Target sequence, a glutathione transferase: MSSGLVLYGYWRSSAAYRVRIALNLKGLAWEGRPVHLVKDGGQQHAPDYAAMNPQQLVPSLRDGERVLTQSLAIMEYLDETRPEPPLLPADAEGRTRVRALAQLVACDIHPLGNLRVLQYLERELGADEARRGAWSRHWIAIGFAAMEAMLAGHAATGRYCHGDAPGLADACLVPQVYNARRWKLPLDDYPTIRRIDEACNALEAFRAAAPEAQVDAPVG

Starting design, an 86-residue minibinder: MSEREKRFERMLRGADNEYFDPGEIYDYLGEFTDEEIDRLFRRFLENVKKGNEDSIELIKAMLKQARTEGKLDLVRRYRRELEEVQ

The two are predicted to dock like this:
Amino acid sequence: MSSGLVLYGYWRSSAAYRVRIALNLKGLAWEGRPVHLVKDGGQQHAPDYAAMNPQQLVPSLRDGERVLTQSLAIMEYLDETRPEPPLLPADAEGRTRVRALAQLVACDIHPLGNLRVLQYLERELGADEARRGAWSRHWIAIGFAAMEAMLAGHAATGRYCHGDAPGLADACLVPQVYNARRWKLPLDDYPTIRRIDEACNALEAFRAAAPEAQVDAPVG
Amino acid sequence: MSEREKRFERMLRGADNEYFDPGEIYDYLGEFTDEEIDRLFRRFLENVKKGNEDSIELIKAMLKQARTEGKLDLVRRYRRELEEVQ
């Protein structure tokens, strides 16, 4: 393959969105291959995809013959194999801060609102759409309150989460803000998050990664 | 009832929810029959007639997804019906 980079994702997947941002920030060419998370019982569950990704989640990144999973691991793999421009600062304290911000989203907010969790709440616990929405808004609000506190007034916060270049934390934050808007969570209480999200979306790397810009997004 | 039919019925029961997630339309509409799509459209259109502005956005999501699924006759009819109510 000419580029060797193939991203398996779904246009609305928050985790796939993170990797699209990282690929674009690195200036890397990549091919998107849609994996519809509902069609055919969920194409992520098909035997060929499950063999590639045993968690049966998107994204998966193919880099030549290698298949990589987990959006944070994928983004750090990209940062290590294509180091410029960096997604992480050079110093240990800064790297820890950026990872903590990214992991707050990827480990403590997003998994609780993931499709498979919402399906379980509906199917096994009888939660209707109003309750699933309230669930999702609740966990986003708690995580954003913490993230806002970590960002506001901190000397390392710049135009973006850490300084004046976007990185790993911004690549996680912007998809989570998109998801917050999906659930109609008011963002008035998170002014630093809002400001950073706006700054990120002014960049082509972020605009081209947006769900509506993807080949599998509905048009019209 | 199949799992698909059970999900459709749950979605239809929730169609009046103030915070109905348009993502459910984008994710699931392609799994429904034309009859099921029509029933969902009718419920949202009824809600628009009652003044529920959120149902306008849900119908717009239905139109976008139905077009992606190649259901162009439905899209043209539903668009016309929505315009007549607005």
């Amino acid at each position: 393959m000419s580029s060797g980079l193939v991203l398996y994702g779904y246009w609305r997947s928050s985790a796939a969105y993170r990797v699209r941002i990282a690929l674009n920030l690195k200036g890397l060419a990549w091919e998107g291959r849609p994996v519809h998370l509902v069609k055919d019982g969920g194409q992520q569950h098909a035997p060929d995809y499950a063999a590639m990704n045993p968690q049966q989640l998107v994204p998966s990144l193919r880099d030549g013959e290698r298949v990589l999973t987990q959006s944070l691991a994928i983004m750090e793999y990209l940062d290590e194999t294509r180091p410029e421009p960096p997604l992480l600062p050079a110093d240990a304290e800064g790297r820890t801060r950026v990872r903590a911000l990214a992991q707050l989203v990827a480990c403590d907010i997003h998994p609780l609102g993931n499709l498979r969790v919402l399906q379980y709440l509906e199917r096994e616990l009888g939660a209707d759409e109003a309750r699933r929405g309230a669930w999702s808004r609740h966990w986003i609000a708690i995580g954003f309150a913490a993230m806002e506190a970590m960002l506001a007034g901190h000397a390392a916060t710049g135009r973006y989460c850490h300084g004046d270049a976007p990185g790993l934390a911004d690549a996680c934050l912007v998809p989570q803000v998109y998801n917050a808007r999906r659930w109609k969570l008011p963002l008035d209480d998170y002014p630093t998050i809002r400001r950073i999200d706006e700054a990120c979306n002014a960049l082509e790397a972020f605009r081209a990664a947006a769900p509506e810009a993807q080949v599998d997004a509905p048009v019209g | 009832m199949s799992e698909r039919e059970k999900r459709f019925e749950r979605m239809l029961r929730g169609a009046d929810n103030e915070y109905f997630d348009p993502g459910e339309i984008y994710d699931y509409l392609g799994e429904f029959t034309d009859e099921e799509i029509d029933r969902l459209f009718r419920r949202f259109l009824e809600n628009v007639k009652k003044g529920n502005e959120d149902s306008i956005e849900l119908i717009k999501a239905m139109l976008k997804q139905a077009r992606t699924e190649g259901k162009l006759d439905l899209v043209r009819r539903y668009r016309r019906e929505l315009e007549e109510v607005q």

The site combined loop and helix surfaces of the target. Loops supplied Tyr10, Trp11, Arg12, Val38, Lys39, Lys184 and the tail from Pro218 to Gly220, while helices supplied Gln119, Glu122, Glu129, Arg132, Tyr178, Arg182 and Trp183. Aromatic and small nonpolar side chains thus lay among charges of both signs.

All binding outcomes were computed from the interfaces of predicted structures, and nothing was measured. Each mutant was made from, and compared with, the best design at that point, called the parent. All swaps were in the binder.

## Mutant 1: F20E, D54A

Binder loop residue Phe20 rested against target Glu129, and Asp54 in helix 4 formed a salt bridge with target Lys184. Together the swaps were predicted to impair binding severely, and the starting design remained the parent. The mutant could not be placed reliably on the target. A new carboxylate beside Glu129 and the removal of an ion pair were both plausible causes.

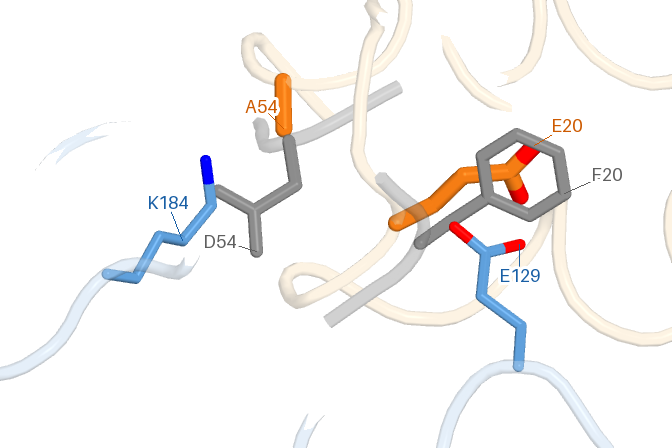
F20E and D54A with target Glu129 and Lys184, showing old side chains in gray, new ones in orange and target residues in blue. Only one of the repeated predictions is pictured each time, with dashes for its possible hydrogen bonds; the text goes by what most predictions agree on, which may be fewer bonds.

## Mutant 2: G14N, N17S, R67K

Gly14 in binder helix 1 had no stable target contact, while loop residue Asn17 hydrogen-bonded to target Glu129 and touched Ala130. Arg67 in helix 4 lay against target Val219 and hydrogen-bonded to its backbone. The result was a predicted loss, and the swaps were dropped. No dependable bound model emerged. Serine and lysine may have been too short to keep the hydrogen bonds, but the three effects could not be separated.

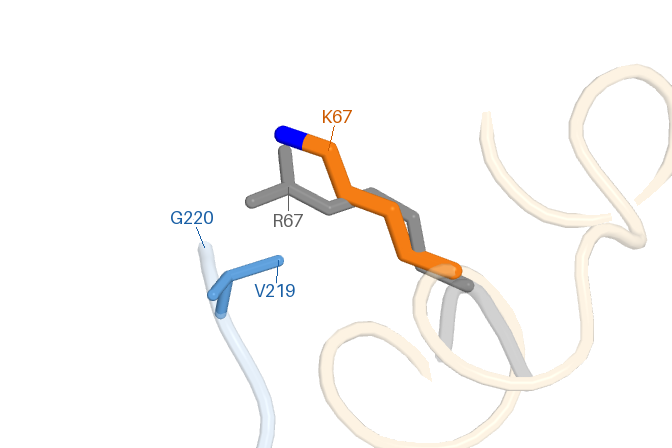
R67K beside target Val219 and Gly220.

## Mutant 3: G23M, E24R, R76E

In binder helix 2, Gly23 grazed target Arg12, and Glu24 paired with target Arg132 while lying against the like-charged Glu129. Arg76 in helix 5 made no lasting contact. This combination was predicted to improve binding and became the parent.

Met23 packed against target Trp11, Arg12, Tyr178 and Arg182, apparently filling space that glycine had left empty. Arg24 formed salt bridges with target Glu122 and Glu129, which probably outweighed its proximity to the positive Arg132. Glu76 stayed out of contact, and no single swap could be credited. Elsewhere, binder Glu18 and Thr68 gained hydrogen bonds to target Lys184 and Val219, respectively. Binder Arg7 lost its salt bridge to Glu122, Asn17 exchanged its hydrogen bond to Glu129 for packing, and Tyr26 lost contact with target Arg12.

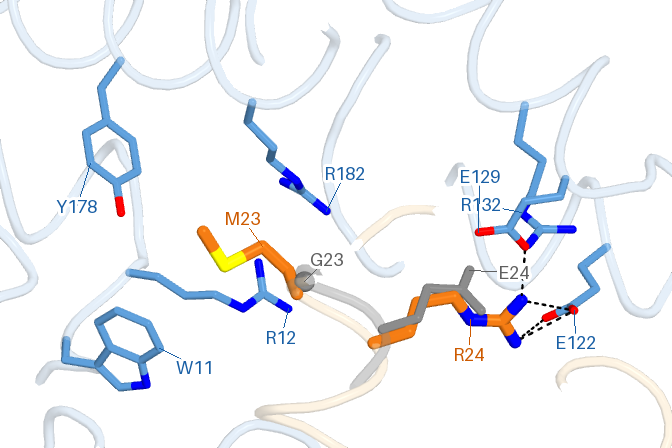
E24R and G23M among target Trp11, Arg12, Glu122, Glu129, Arg132, Tyr178 and Arg182.

## Mutant 4: R10E, Q65K, R67K

Arg10 in binder helix 1 formed a salt bridge with target Glu122. In helix 4, Gln65 brushed target Pro218, and Arg67 now only skimmed Val219 and Gly220. The mutant was predicted to bind far more weakly and was set aside. Its position on the target was uncertain. Charge reversal opposite Glu122 was the likeliest cause, since it would turn attraction into repulsion, although the lysines may have contributed.

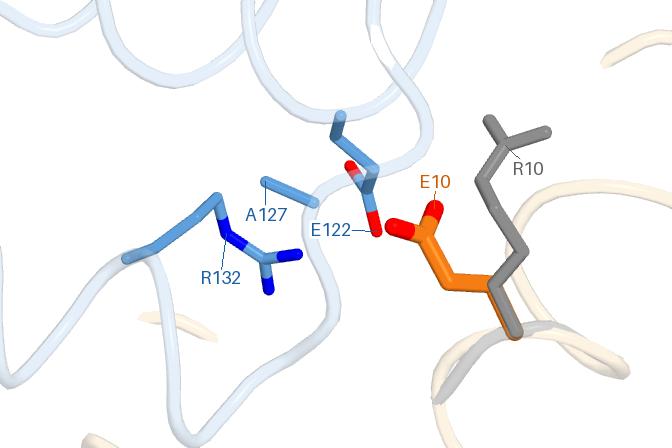
R10E overlaid on the parent's pose, with target Glu122, Ala127 and Arg132.

## Mutant 5: F20A

This swap removed the binder loop's Phe20 ring from its place against target Glu129. It was predicted to weaken binding, so phenylalanine was kept. No reliable complex was obtained. Because the swap was made alone, it showed that the ring mattered, perhaps by covering the aliphatic part of Glu129 or by holding the loop in shape.

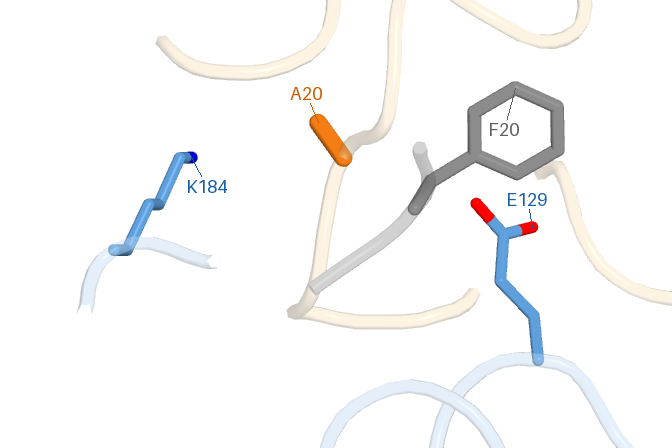
F20A with target Glu129 and Lys184.

## Mutant 6: F20H, R24H, Q65F

Binder Phe20 contacted target Glu129, Arg24 bridged target Glu122 and Glu129, and Gln65 lightly touched target Pro218. A large predicted loss followed, leaving the parent unchanged. New contacts could not be assigned with confidence. Histidine is shorter than arginine and mostly neutral, so it probably could not sustain the salt bridges, and it was also a more polar substitute for Phe20.

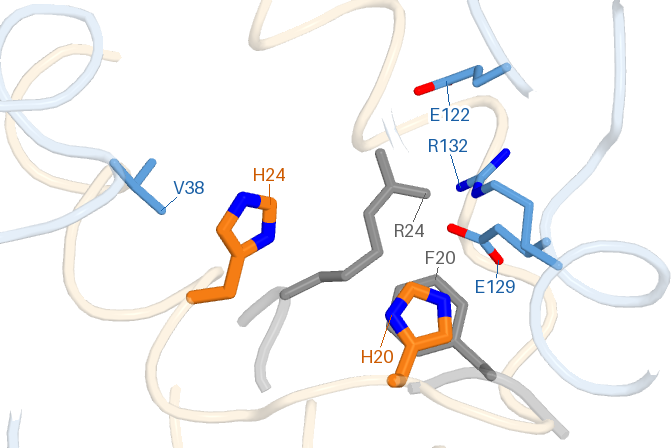
R24H and F20H with target Val38, Glu122, Glu129 and Arg132.

## Mutant 7: F20K, D21N, R24Y

Binder Phe20 and Arg24 both met target Glu129, with Arg24 also reaching Glu122. Binder loop residue Asp21 paired with target Arg182, lay against Trp183 and made a backbone hydrogen bond to Glu129. These swaps were predicted to impair binding greatly and were not retained. The bound arrangement was unresolved. The mutant lacked both an aromatic contact and two charges that complemented the target, and any of these could have been responsible.

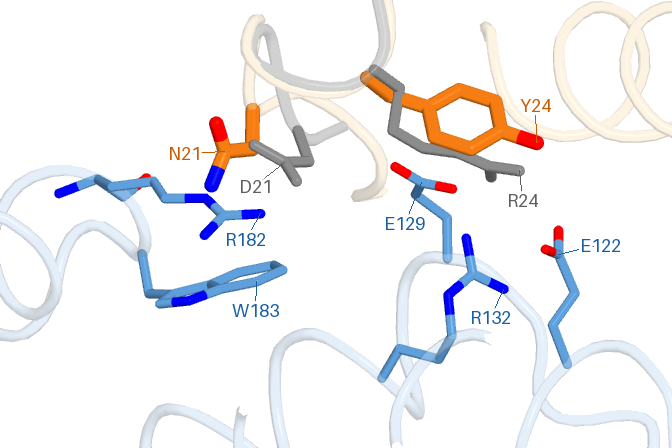
R24Y and D21N overlaid on the parent's pose, with target Glu122, Glu129, Arg132, Arg182 and Trp183.

## Mutant 8: R7L

Arg7 in binder helix 1 had made no steady target contact since mutant 3. Leucine here was predicted to strengthen binding and was carried forward. Leu7 only grazed target Glu122, so direct contacts explained little. With binder Arg10 and Arg24 already paired to that glutamate, removing another arginine may have eased crowding of positive charge.

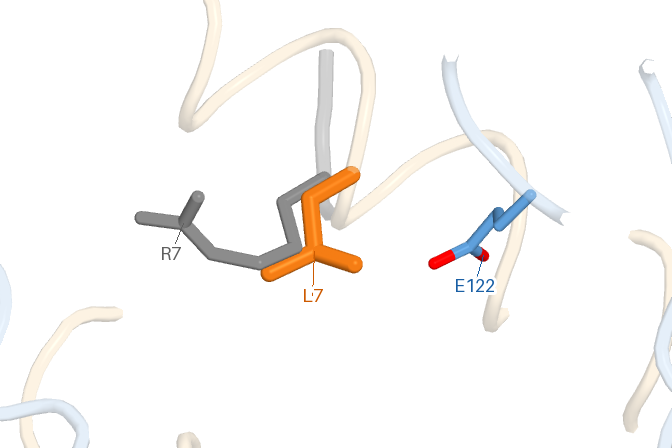
R7L beside target Glu122.

## Mutant 9: E31R

Glu31 in binder helix 2 made glancing contact with target Val38 and Lys39. Arginine produced a large predicted loss and was rejected. Arg31 packed against Val38 and hydrogen-bonded to its backbone, but binder Phe20 lost contact with target Glu129, and binder Tyr28 lost its hydrogen bond to target Gln119. A long, positive side chain near Lys39 may have shifted the binder, gaining local contacts at the expense of others.

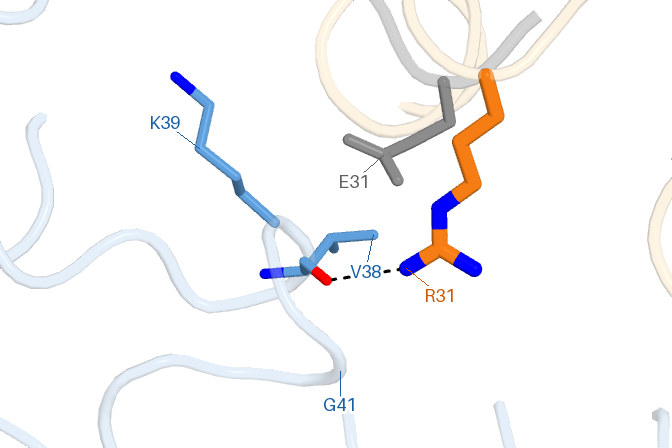
E31R with target Val38, Lys39 and Gly41.

## Mutant 10: N17F, E31L, I59V

Binder Asn17 lay against target Glu129 and Ala130, Glu31 skimmed target Val38 and Lys39, and Ile59 in helix 4 had no stable contact. Predicted to bind more tightly, this mutant became the parent.

Phe17 spread across target Asp128, Glu129 and Ala130, Leu31 packed against target Val38, and Val59 remained off the interface. Binder Tyr19 left target Arg137, gaining contact with Trp183 and a hydrogen bond to the Arg182 backbone, while binder Glu18 lost its bond to Lys184. Broader nonpolar packing was a likely reason for the gain, with leucine suiting a valine neighbour better than either charged residue had, but no swap was isolated.

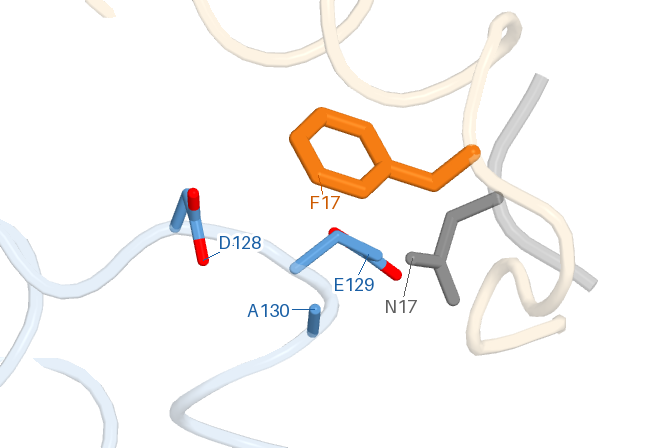
N17F with target Asp128, Glu129 and Ala130.

## Mutant 11: L58Y, M62I, L82F

Leu58 and Met62 in binder helix 4 and Leu82 in helix 5 had no persistent contact with the target. The swaps were predicted to weaken binding sharply and were discarded. There was no trustworthy bound model, and interface contacts did not explain the result. Bulkier or differently branched side chains may have disturbed packing between the binder's own helices.

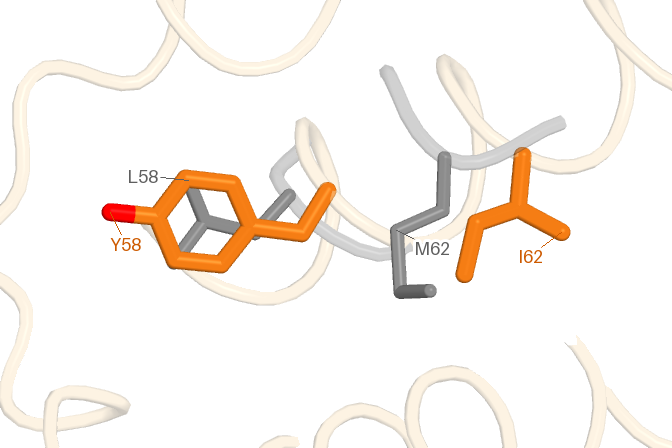
L58Y and M62I, with no target residue near enough to draw.

## Mutant 12: R13K, L63I, R77K

These conservative swaps affected binder helices 1, 4 and 5, where Arg13, Leu63 and Arg77 made no steady target contact. The predicted loss was large, and the parent stood. The mutant had no well-defined placement, and no direct contact accounted for this. One possibility was that isoleucine, which branches close to the backbone, fitted helix 4 less well than leucine.

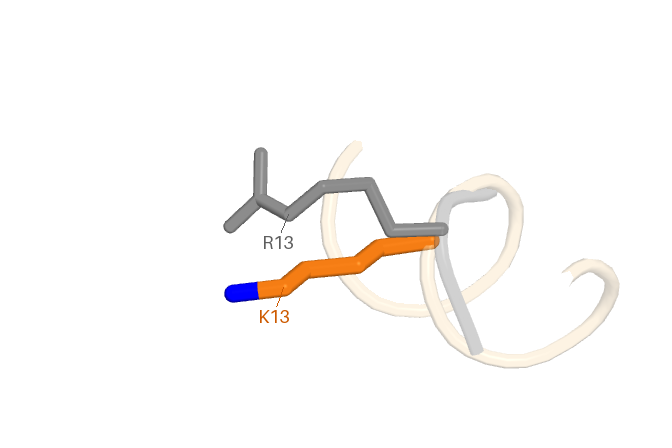
R13K, with no target residue within drawing range.

## Mutant 13: D21Q, Y28F, D54A

Binder Asp21 and Asp54 formed salt bridges with target Arg182 and Lys184, respectively. Tyr28 in helix 2 rested on target Val38 and hydrogen-bonded to Gln119. The mutant was predicted to bind much more weakly and was dropped. Its contacts could not be modelled reliably. Each swap removed a polar interacting group, so the loss may have reflected two missing carboxylates, the missing tyrosine hydroxyl, or their sum.

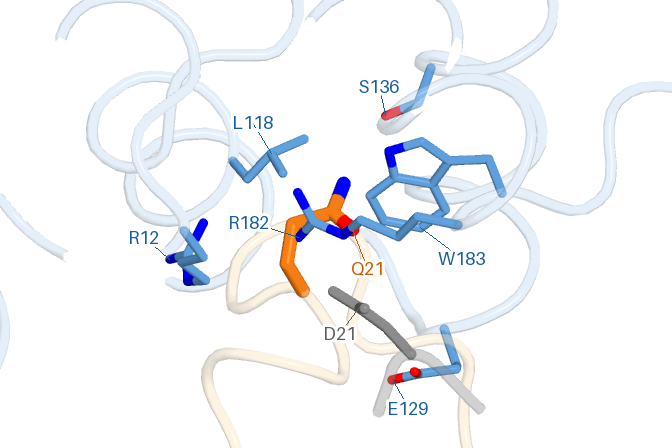
D21Q overlaid on the parent's pose, with target residues including Arg12, Glu129, Arg182 and Trp183.

## Mutant 14: E69S

Glu69 in binder helix 4 paired with target Lys39. This single swap was predicted to impair binding severely, and glutamate was retained. No convincing complex resulted. Serine has neither the charge nor the reach of glutamate, which suggested that the salt bridge was an important anchor.

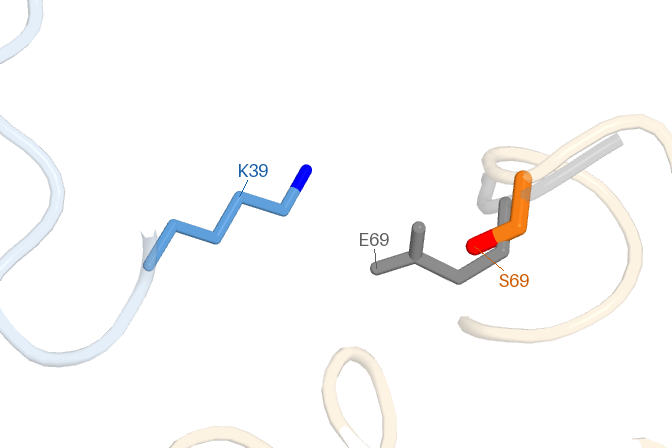
E69S overlaid on the parent's pose, with target Lys39.

## Mutant 15: R10K, M23F

Binder Arg10 paired with target Glu122, and Met23 sat among target Trp11, Arg12, Tyr178 and Arg182. The pair of swaps gave a predicted loss and was not kept. Lys10 still touched Glu122 but formed no salt bridge, and Phe23 kept the methionine's partners except Trp11. A new salt bridge from binder Glu57 to target Lys184 evidently did not compensate. Arginine's broad charged group and methionine's flexibility may each have fitted better than their replacements.

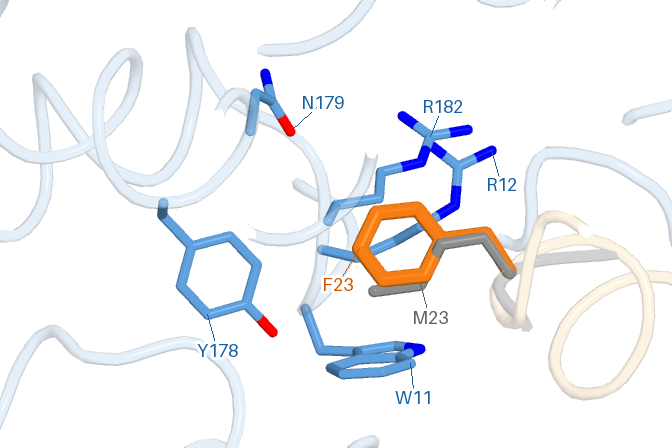
M23F among target Trp11, Arg12, Tyr178, Asn179 and Arg182.

## Mutant 16: R13K, R77K

Binder Arg13 and Arg77, neither in stable contact with the target, were swapped as in mutant 12, with Leu63 left intact. The outcome was a predicted gain, and both lysines were carried forward. Neither engaged the target, so contacts did not explain the improvement. Because mutant 12 shared the same parent, the comparison pointed to L63I as the source of that earlier loss.

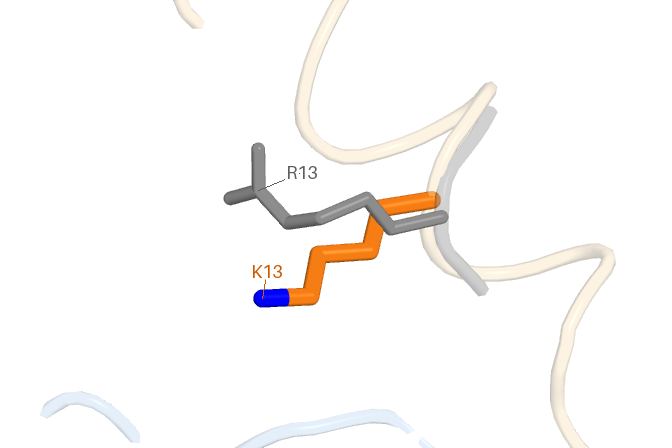
R13K, with no target residue close enough to show.

## Mutant 17: Y26H, D27F, L31F

In binder helix 2, Tyr26 lay against target Trp11 and Pro218. Asp27 hydrogen-bonded to target Tyr10, paired with Arg12 and, like binder Leu31, touched Val38. The swaps were predicted to weaken binding greatly and were rejected. The mutant could not be positioned with confidence. Replacing the aspartate with a bulky nonpolar ring was a likely cause, although the other swaps could also have disrupted packing.

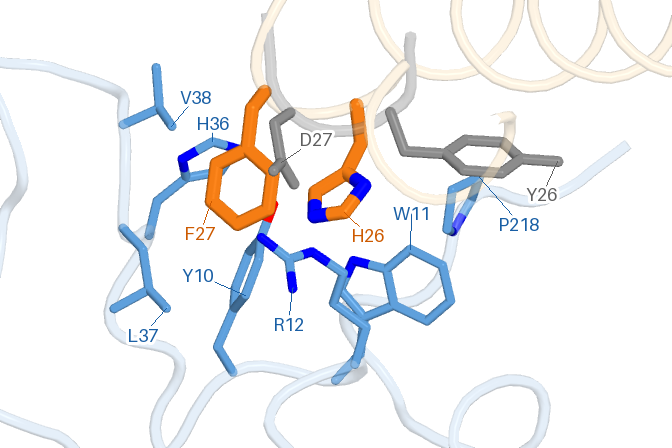
D27F and Y26H overlaid on the parent's pose, with target residues including Tyr10, Trp11, Arg12, Val38 and Pro218.

## Final design and site preferences

Mutant 16 was the best design overall. It carried R7L, R13K, N17F, G23M, E24R, E31L, I59V, R76E and R77K, had a confidently modelled interface, and was predicted to bind far more tightly than the starting design.

Final sequence: MSEREKLFERMLKGADFEYFDPMRIYDYLGLFTDEEIDRLFRRFLENVKKGNEDSIELVKAMLKQARTEGKLDLVEKYRRELEEVQ

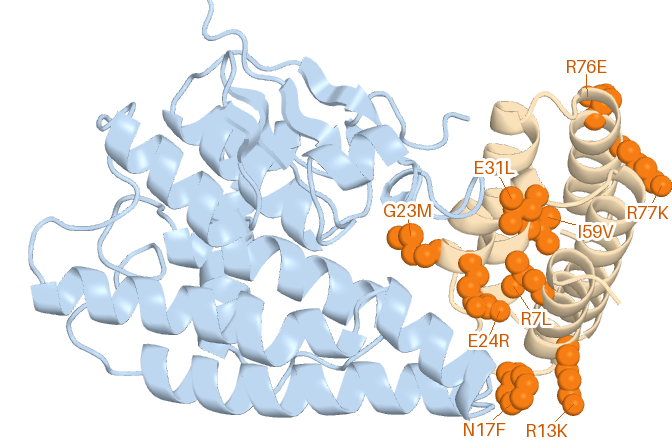
The final complex, with the target in pale blue, the binder in pale orange and side chains that differ from the start as orange spheres.

The predictions favored an interface built around binder helix 2 and the preceding loop. Its nonpolar part comprised a flexible Met23 against target Trp11, Arg12, Tyr178 and Arg182, aromatic Phe17 and Phe20 around target Glu129, and aliphatic Leu31 on target Val38. Binder Tyr19, Tyr26 and Tyr28 added aromatic packing, although none was varied alone.

They also favored complementary charges with sufficient reach. Binder Arg10 faced target Glu122, and Arg24 faced both Glu122 and Glu129. Binder Asp21, Asp27, Asp54 and Glu69 faced target Arg182, Arg12, Lys184 and Lys39, respectively. Single swaps directly supported Phe20 and Glu69, whereas most other preferences were inferred from combinations.

Changes to avoid, according to the predictions, included neutralizing or reversing those charges, removing the ring at binder position 20, and placing arginine at position 31. Nonpolar binder residues away from the interface, particularly Leu63, also called for caution, since even a conservative swap there could bring a large predicted loss.